# Nanobody Mutations at the Interface with a Molybdopterin Synthase Subunit

The target is the molybdopterin synthase sulfur carrier subunit from Desulfobacula.

Target sequence: MEITIRLTKSLARLNHDQKDTVRSLSDGCDLAKLIELLDQDMSGIKKTLINHNGDINDSINIYVNGENVRYLQGTGTTLSDGDHIGIIPAAAAG

Starting nanobody, numbered sequentially along the chain: EVQLQASGGGFVQPGGSLRLSCAASGYTSFLYAVGWFRQAPGKEREFVSAINLRGGPRTYYADSVKGRFTISRDNSKNTVYLQMNSLRAEDTATYYCAPLYGFARGDIEADEDYWGQGTQVTVSS

Structure prediction before any mutation:
């Protein structure tokens, strides 16, 4: 499955200043798996997104198709082909 | 990269109507949703309305505009519209459109990199 990811400008610095990227995953993968794959290419992004308990950092919002994953299954949120992921610092207003 | 252009503002009397347009160009496949926002002088920018661009249309409205404003999309033209009816003096503001990260459950989170100059709406007798 292919997942479209949009980053804020500040996080895009970990992706060669590119705000938009696509990742391919096996069907049935969750957000935690996506974050592991992102970290392979974007050194340090997992530590930025995930605290030491394995939860999403309070300073980060992650949206799947416009819905904040804290209202879903968090990092265990299952992804589907064509899903749109938005990743933004909660304190970054611009 | 994606670009959004807001247009269609103008001067109108109370009770009048205007239609705003938000035209998208570039890599529009990375757009999930678009929101309209407005800012009056000396006030904070506030949410007006939002619509998704993927799948069946879902819309959200601020309480202050429900029943008077209608948001719509034309995906063949990569354009979002805001039909504003029964305009009031308090609707006077600069209107902006921007891509959204958050959309559902009233959790509206815009990409502020795309604010641009906006389009002015002035409602005055």
């Amino acid at each position: 499955m292919e997942i479209t990811i949009r980053l804020t400008k500040s996080l895009a610095r970990l992706n060669h200043d590119q705000k938009d990227t696509v990742r391919s995953l096996s069907d049935g993968c969750d957000l935690a798996k996506l974050i592991e794959l992102l970290d392979q290419d974007m050194s340090g992004i997992k530590k930025t997104l995930i605290n030491h308990n394995g939860d999403i950092n309070d300073s980060i919002n992650i949206y799947v198709n416009g819905e904040n994953v804290r209202y879903l299954q968090g990092t265990g949120t299952t992804l589907s082909d064509g899903d749109h992921i938005g990743i933004i610092p909660a304190a970054a207003a611009g | 990269e994606v670009q959004l252009q807001a247009s269609g503002g103008g001067f109108v009397q109370p009770g009048g109507s205007l239609r705003l347009s938000c035209a998208a160009s570039g890599y529009t496949s990375f757009l999930y949703a678009v929101g309209w926002f407005r800012q009056a002088p000396g006030k904070e920018r506030e949410f007006v309305s939002a619509i998704n661009l993927r799948g069946g249309p879902r819309t959200y409205y601020a309480d202050s505009v429900k029943g008077r404003f209608t948001i719509s999309r034309d995906n063949s033209k990569n354009t979002v519209y805001l039909q504003m009816n029964s305009l009031r003096a308090e609707d006077t503001a600069t209107y902006y459109c921007a891509p959204l990260y958050g959309f559902a459950r009233g959790d509206i989170e815009a990409d502020e990199d795309y604010w641009g100059q906006g389009t002015q709406v002035t409602v005055s007798s």

All structures and binding outcomes here are computational predictions, not measurements.

## 1. Mutant R58T

In this binder, R58T is predicted to leave binding essentially unchanged. Neither arginine nor threonine at this CDR2 position makes lasting contact with the target, which probably explains the tolerance. The starting design remains the baseline.

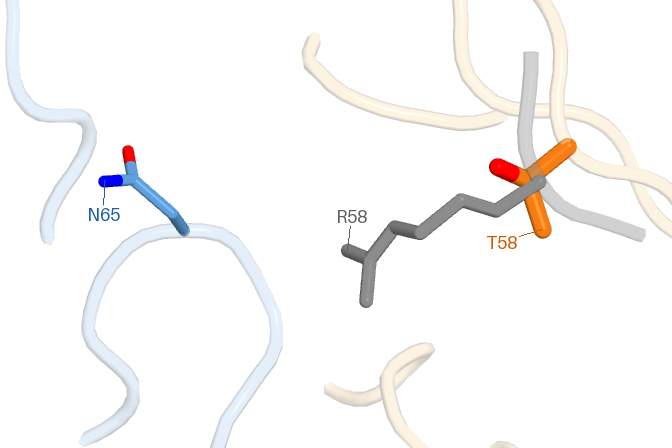
R58T near target Asn65, with the old side chain gray, the new one orange and target residues blue. Only one of the repeated predictions is pictured each time, with dashes for its possible hydrogen bonds; the discussion ignores those that don't recur across predictions.

## 2. Mutant Y101E

In the Y101E variant, predicted binding is weaker than in the baseline. Tyr101 of CDR3 lies against target Arg6, Leu7, Thr8, Tyr63, Gly86 and Ile88, and hydrogen-bonds to the Leu7 backbone. Glutamate gains a salt bridge to target Arg6 and a hydrogen bond to His84, but loses Leu7, Thr8 and Tyr63. Polar bonds apparently cannot replace a ring on this partly hydrophobic surface, and Tyr101 stays.

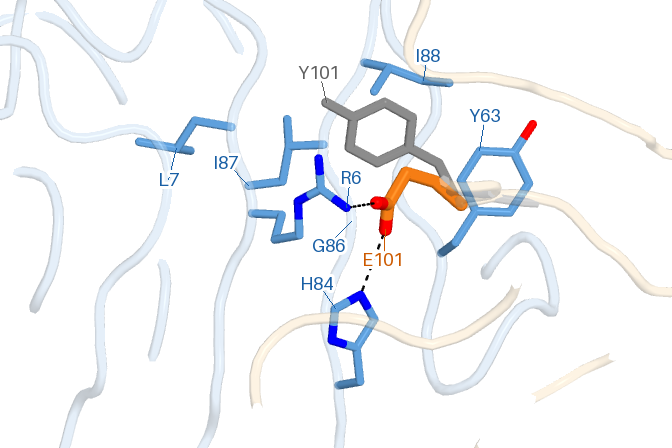
Y101E among target Arg6, Leu7, Tyr63, His84, Gly86, Ile87 and Ile88.

## 3. Mutant G102D

Introducing G102D is expected to lower binding sharply. Gly102 of CDR3 only grazes target Tyr63 and Gly66, and with aspartate no reliable complex emerges. The loop may need glycine's small size or backbone freedom here, so it is retained.

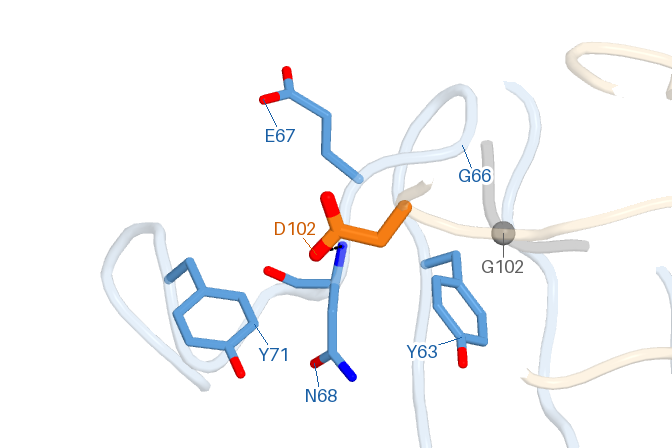
G102D with target Tyr63, Gly66, Glu67, Asn68 and Tyr71.

## 4. Mutant R58N/F103I

Predicted affinity for R58N/F103I is about the same as the baseline's. Binder position 58 again stays clear of the target. In CDR3, Ile103 preserves both the packing and the backbone hydrogen bond that Phe103 makes with target Gly66, suggesting that a ring is unnecessary. Binder Glu109 also gains a hydrogen bond to target Tyr63. Neither mutation is adopted.

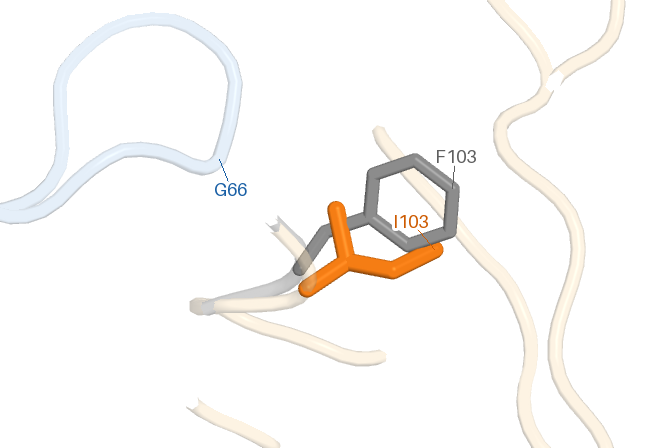
F103I beside target Gly66.

## 5. Mutant F103A

According to the prediction, F103A binds the target worse than the baseline. Alanine scarcely reaches target Gly66, and the backbone hydrogen bond disappears. CDR1 contacts shift too: Phe30 trades target Asp20 and Val22 for Arg6 and His84, while Tyr32 loses its bond to target Asn65. Since isoleucine was tolerated, hydrophobic bulk probably steadies the loop. Phe103 stays.

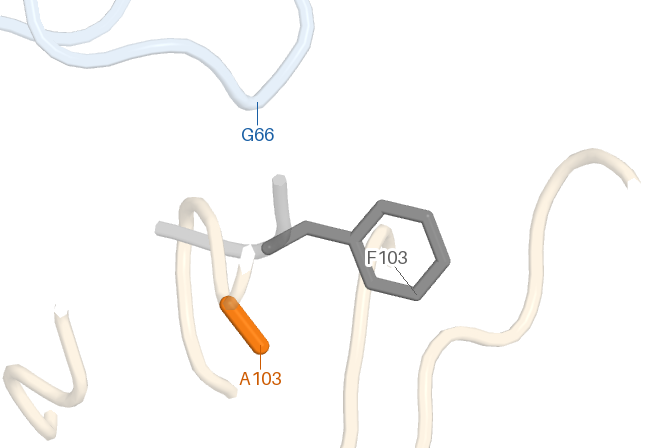
F103A beside target Gly66.

## 6. Mutant S29G/Y101F/Y114D

In this binder, S29G/Y101F/Y114D boosts predicted binding and becomes the baseline. Phe101 keeps the tyrosine's packing without its hydrogen bond to target Leu7. In CDR3, Tyr114 packed against and hydrogen-bonded to target Arg6; Asp114 instead forms salt bridges with Arg6 and Lys19. In CDR1, Gly29 brushes target Thr4, where serine had no stable contact, and Leu31 settles against target Arg6. Charge complementarity plausibly helps, although no mutation is tested alone.

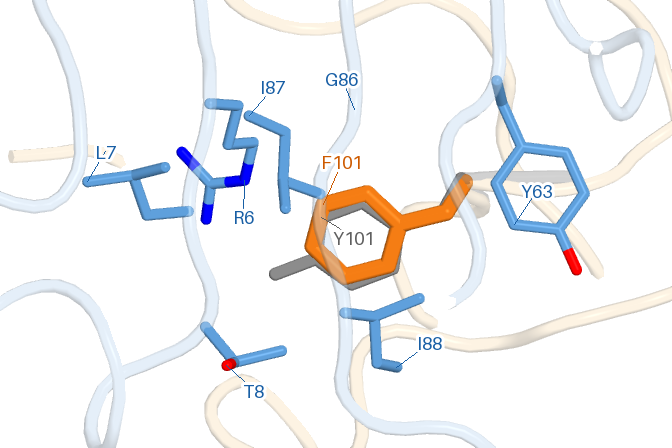
Y101F among target Arg6, Leu7, Thr8, Tyr63, Gly86, Ile87 and Ile88.

## 7. Mutant G102Y/F103G

In the G102Y/F103G variant, modelled binding is far weaker than in the baseline, with no dependable placement on the target. Tyrosine may crowd the spot where Gly102 skims target Tyr63 and Gly66, while glycine at 103 removes bulk that seems to support the backbone bond to Gly66. Either could be responsible, and both are discarded.

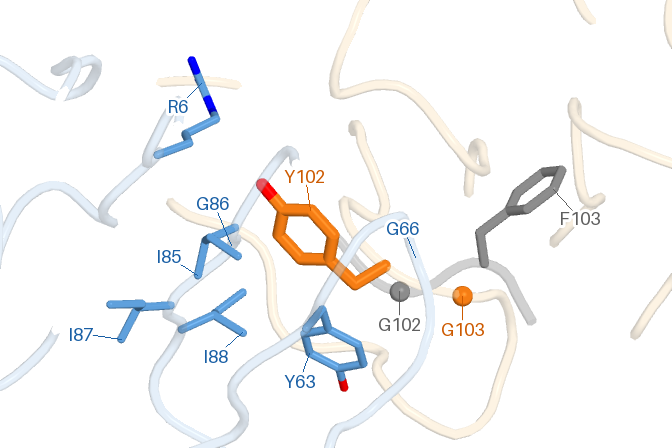
G102Y/F103G with target Arg6, Tyr63, Gly66 and Ile85 through Ile88.

## 8. Mutant F101G/A104F/D114Y

Introducing F101G/A104F/D114Y is predicted to lower binding. Gly101 retains only glancing contacts where the ring lay, Tyr114 gives up the salt bridges to target Arg6 and Lys19, and binder Leu31 leaves Arg6. In CDR3, Phe104 keeps alanine's contacts with target Gly66 and Glu67 and adds packing against Gly66. The losses seem to outweigh this addition, and the baseline stands.

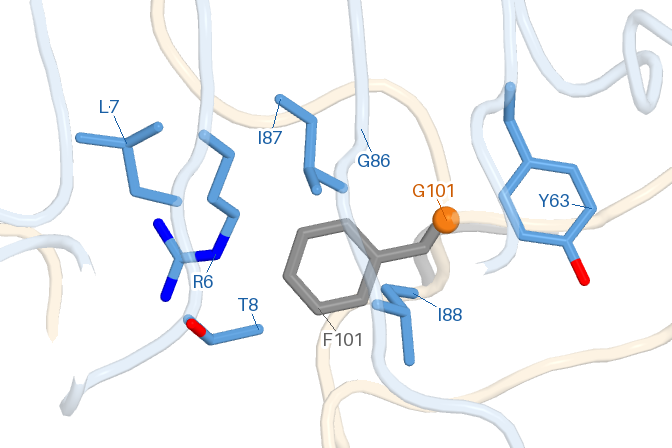
F101G among target Arg6, Leu7, Thr8, Tyr63, Gly86, Ile87 and Ile88.

## 9. Mutant R105K/E109I/D113Y

Computed affinity for R105K/E109I/D113Y is compromised, so these CDR3 mutations are dropped. Lys105 loses arginine's contacts with target Glu67 and Tyr71, and Ile109 keeps target Tyr63 but loses Ile88. Tyr113 forfeits aspartate's salt bridge to target Lys19 and hydrogen bond to the Lys9 backbone. Binder Leu31 and Asp114 also release target Arg6. Disruption at this basic patch is a likely, though unisolated, cause.

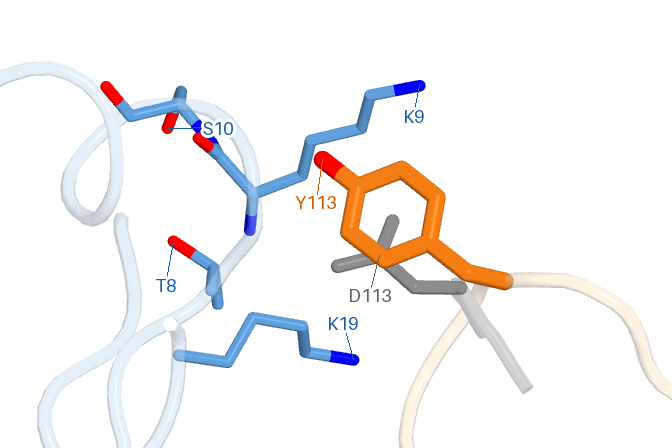
D113Y with target Thr8, Lys9, Ser10 and Lys19.

## 10. Mutant L31Y/D114T

According to the prediction, L31Y/D114T binds far worse than the baseline and yields no credible complex. Tyrosine may be too large where Leu31 rests against target Arg6, and neutral threonine cannot reproduce the salt bridges from Asp114 to target Arg6 and Lys19. The effects cannot be separated, and neither mutation is kept.

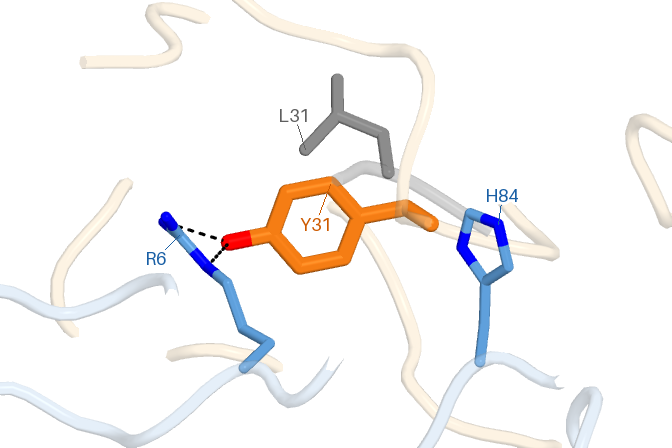
L31Y with target Arg6 and His84.

## 11. Mutant V34I/E109R

In this binder, V34I/E109R strengthens predicted binding and becomes the baseline. CDR1 position 34 has no persistent target contact as valine or isoleucine. Arg109 keeps glutamate's packing against target Tyr63 and exchanges Ile88 for Ala93. This small shift does not clearly explain the gain, which could come from either mutation.

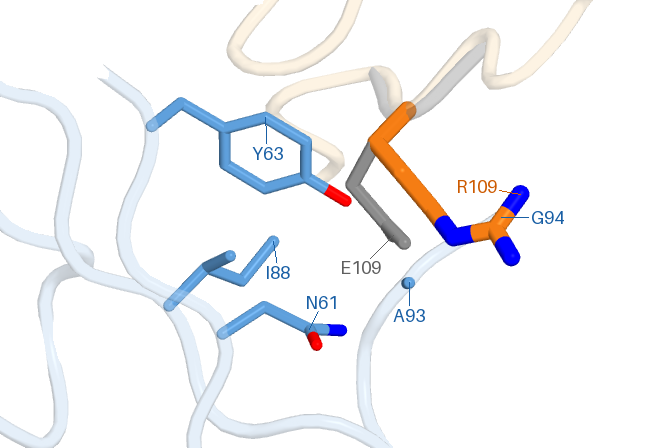
E109R with target Asn61, Tyr63, Ile88, Ala93 and Gly94.

## 12. Mutant P99W

In the P99W variant, predicted binding is much weaker than in the baseline. Pro99 of CDR3 lightly contacts target Arg6. Tryptophan packs against it, but binder Leu31 loses Arg6 and binder Arg54 loses its packing on target His84. The large ring may displace its neighbors, or the loop may miss proline's rigidity. Pro99 stays.

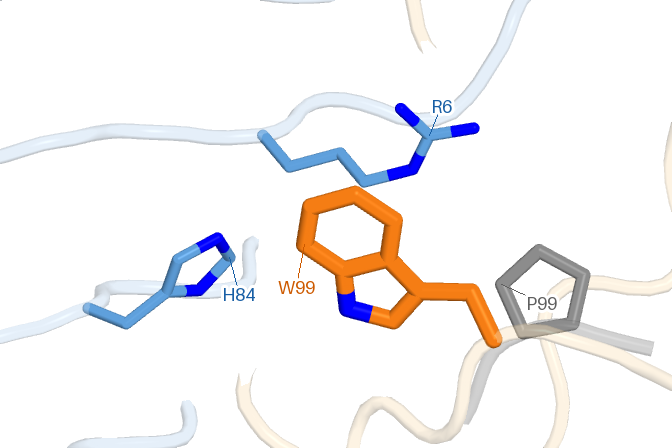
P99W with target Arg6 and His84.

## 13. Mutant Y32S

Introducing Y32S is expected to leave binding largely intact. Tyr32 covers target Asn65, Gly66 and His84 and hydrogen-bonds to the Asn65 backbone, whereas serine makes only faint contact. New hydrogen bonds from binder Gly29 and Arg54 to target His84 may compensate. The baseline is unchanged.

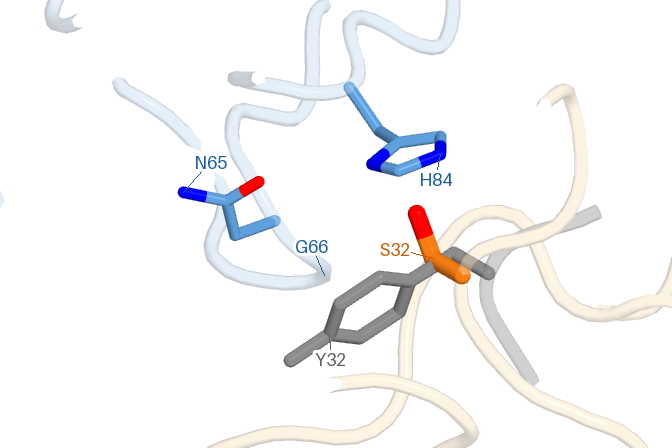
Y32S with target Asn65, Gly66 and His84.

## 14. Mutant G102T/D107Y/E112A

Predicted affinity for G102T/D107Y/E112A is severely compromised, and no trustworthy complex forms. Within CDR3, these discarded mutations replace Asp107, which hydrogen-bonds to target Tyr63, and Glu112, which grazes target Ala92 through Gly94. Losing binder Gly102 may suffice, given the G102D result, but the others could contribute.

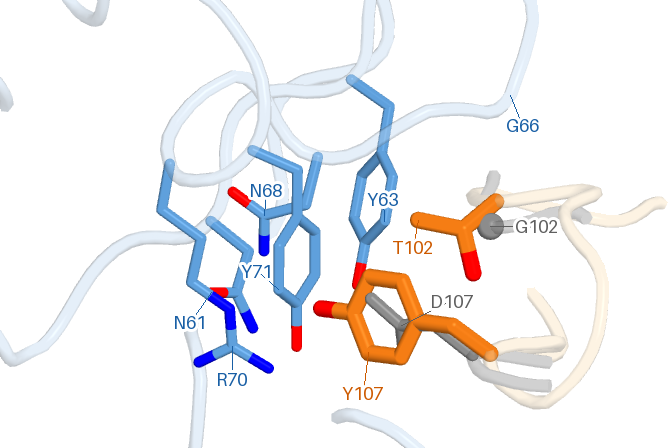
D107Y and G102T, overlaid on the earlier design's pose, with target Asn61, Tyr63, Gly66, Asn68, Arg70 and Tyr71.

## 15. Mutant Y32L/E112Y/D114W

According to the prediction, Y32L/E112Y/D114W binds worse than the baseline, which is retained. Leu32 still packs against target Asn65 and His84 without tyrosine's hydrogen bond, and Tyr112 gains packing against target Ala92. Trp114 loses the salt bridges to target Arg6 and Lys19, and binder Leu31 again leaves Arg6. Since position 32 tolerated serine, removing Asp114 seems the likelier cause.

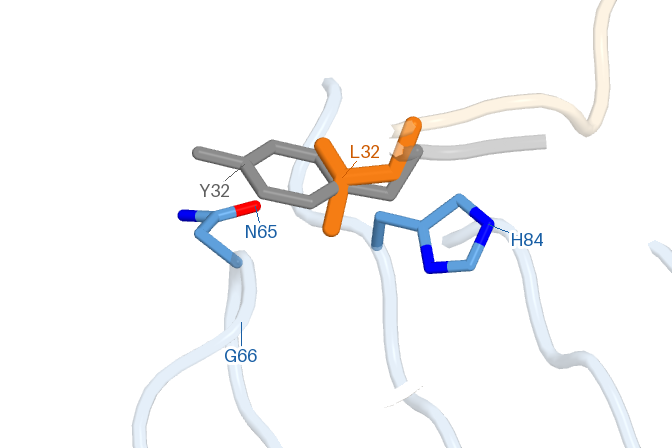
Y32L with target Asn65, Gly66 and His84.

## 16. Mutant R105L

In this binder, R105L boosts predicted binding and is adopted. Arg105 forms a salt bridge with target Glu67 and packs against Tyr71, whereas leucine holds no stable contact. Binder Ala104 also loses its hold on target Gly66 and Glu67. The contacts do not explain the gain, but suggest that this salt bridge is dispensable.

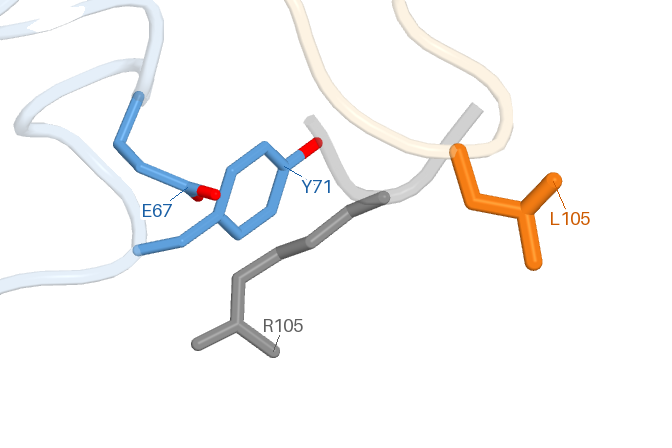
R105L with target Glu67 and Tyr71.

## The Resulting Design and the Target's Preferences

The best design carries S29G/V34I/Y101F/R105L/E109R/Y114D. It is predicted to bind far better than the starting nanobody, with a confidently modelled interface.

Final sequence: EVQLQASGGGFVQPGGSLRLSCAASGYTGFLYAIGWFRQAPGKEREFVSAINLRGGPRTYYADSVKGRFTISRDNSKNTVYLQMNSLRAEDTATYYCAPLFGFALGDIRADEDDWGQGTQVTVSS

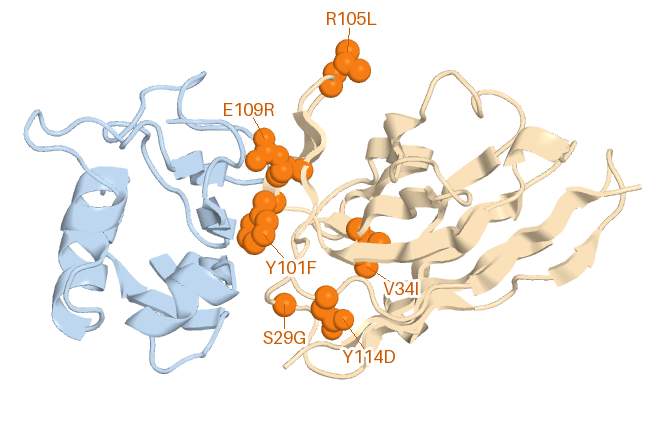
The final complex, with the target pale blue, the binder pale orange and side chains differing from the start as orange spheres.

The predictions favor an aromatic ring at binder position 101, covering target Arg6, Tyr63 and Ile88, followed by glycine at 102 and a bulky hydrophobic residue at 103 whose backbone bonds to target Gly66. They also favor acidic residues facing target Arg6 and Lys19. Binder Asp111 and Asp113 supply the final salt bridges; Asp114 is not among the final contacts, although every mutant replacing it, always alongside other mutations, fares worse.

Binder Phe30, Leu31 and Arg54 hold the target surface around Thr4, Arg6 and His84, and binder Asp107 bonds to target Tyr63. Binder positions 32 and 58 tolerate change, and 105 does better with leucine than arginine. The predictions disfavor any tested side chain at 102, glutamate or glycine at 101, small residues at 103, and large rings at 99 or possibly 31, which may crowd the packing around target Arg6.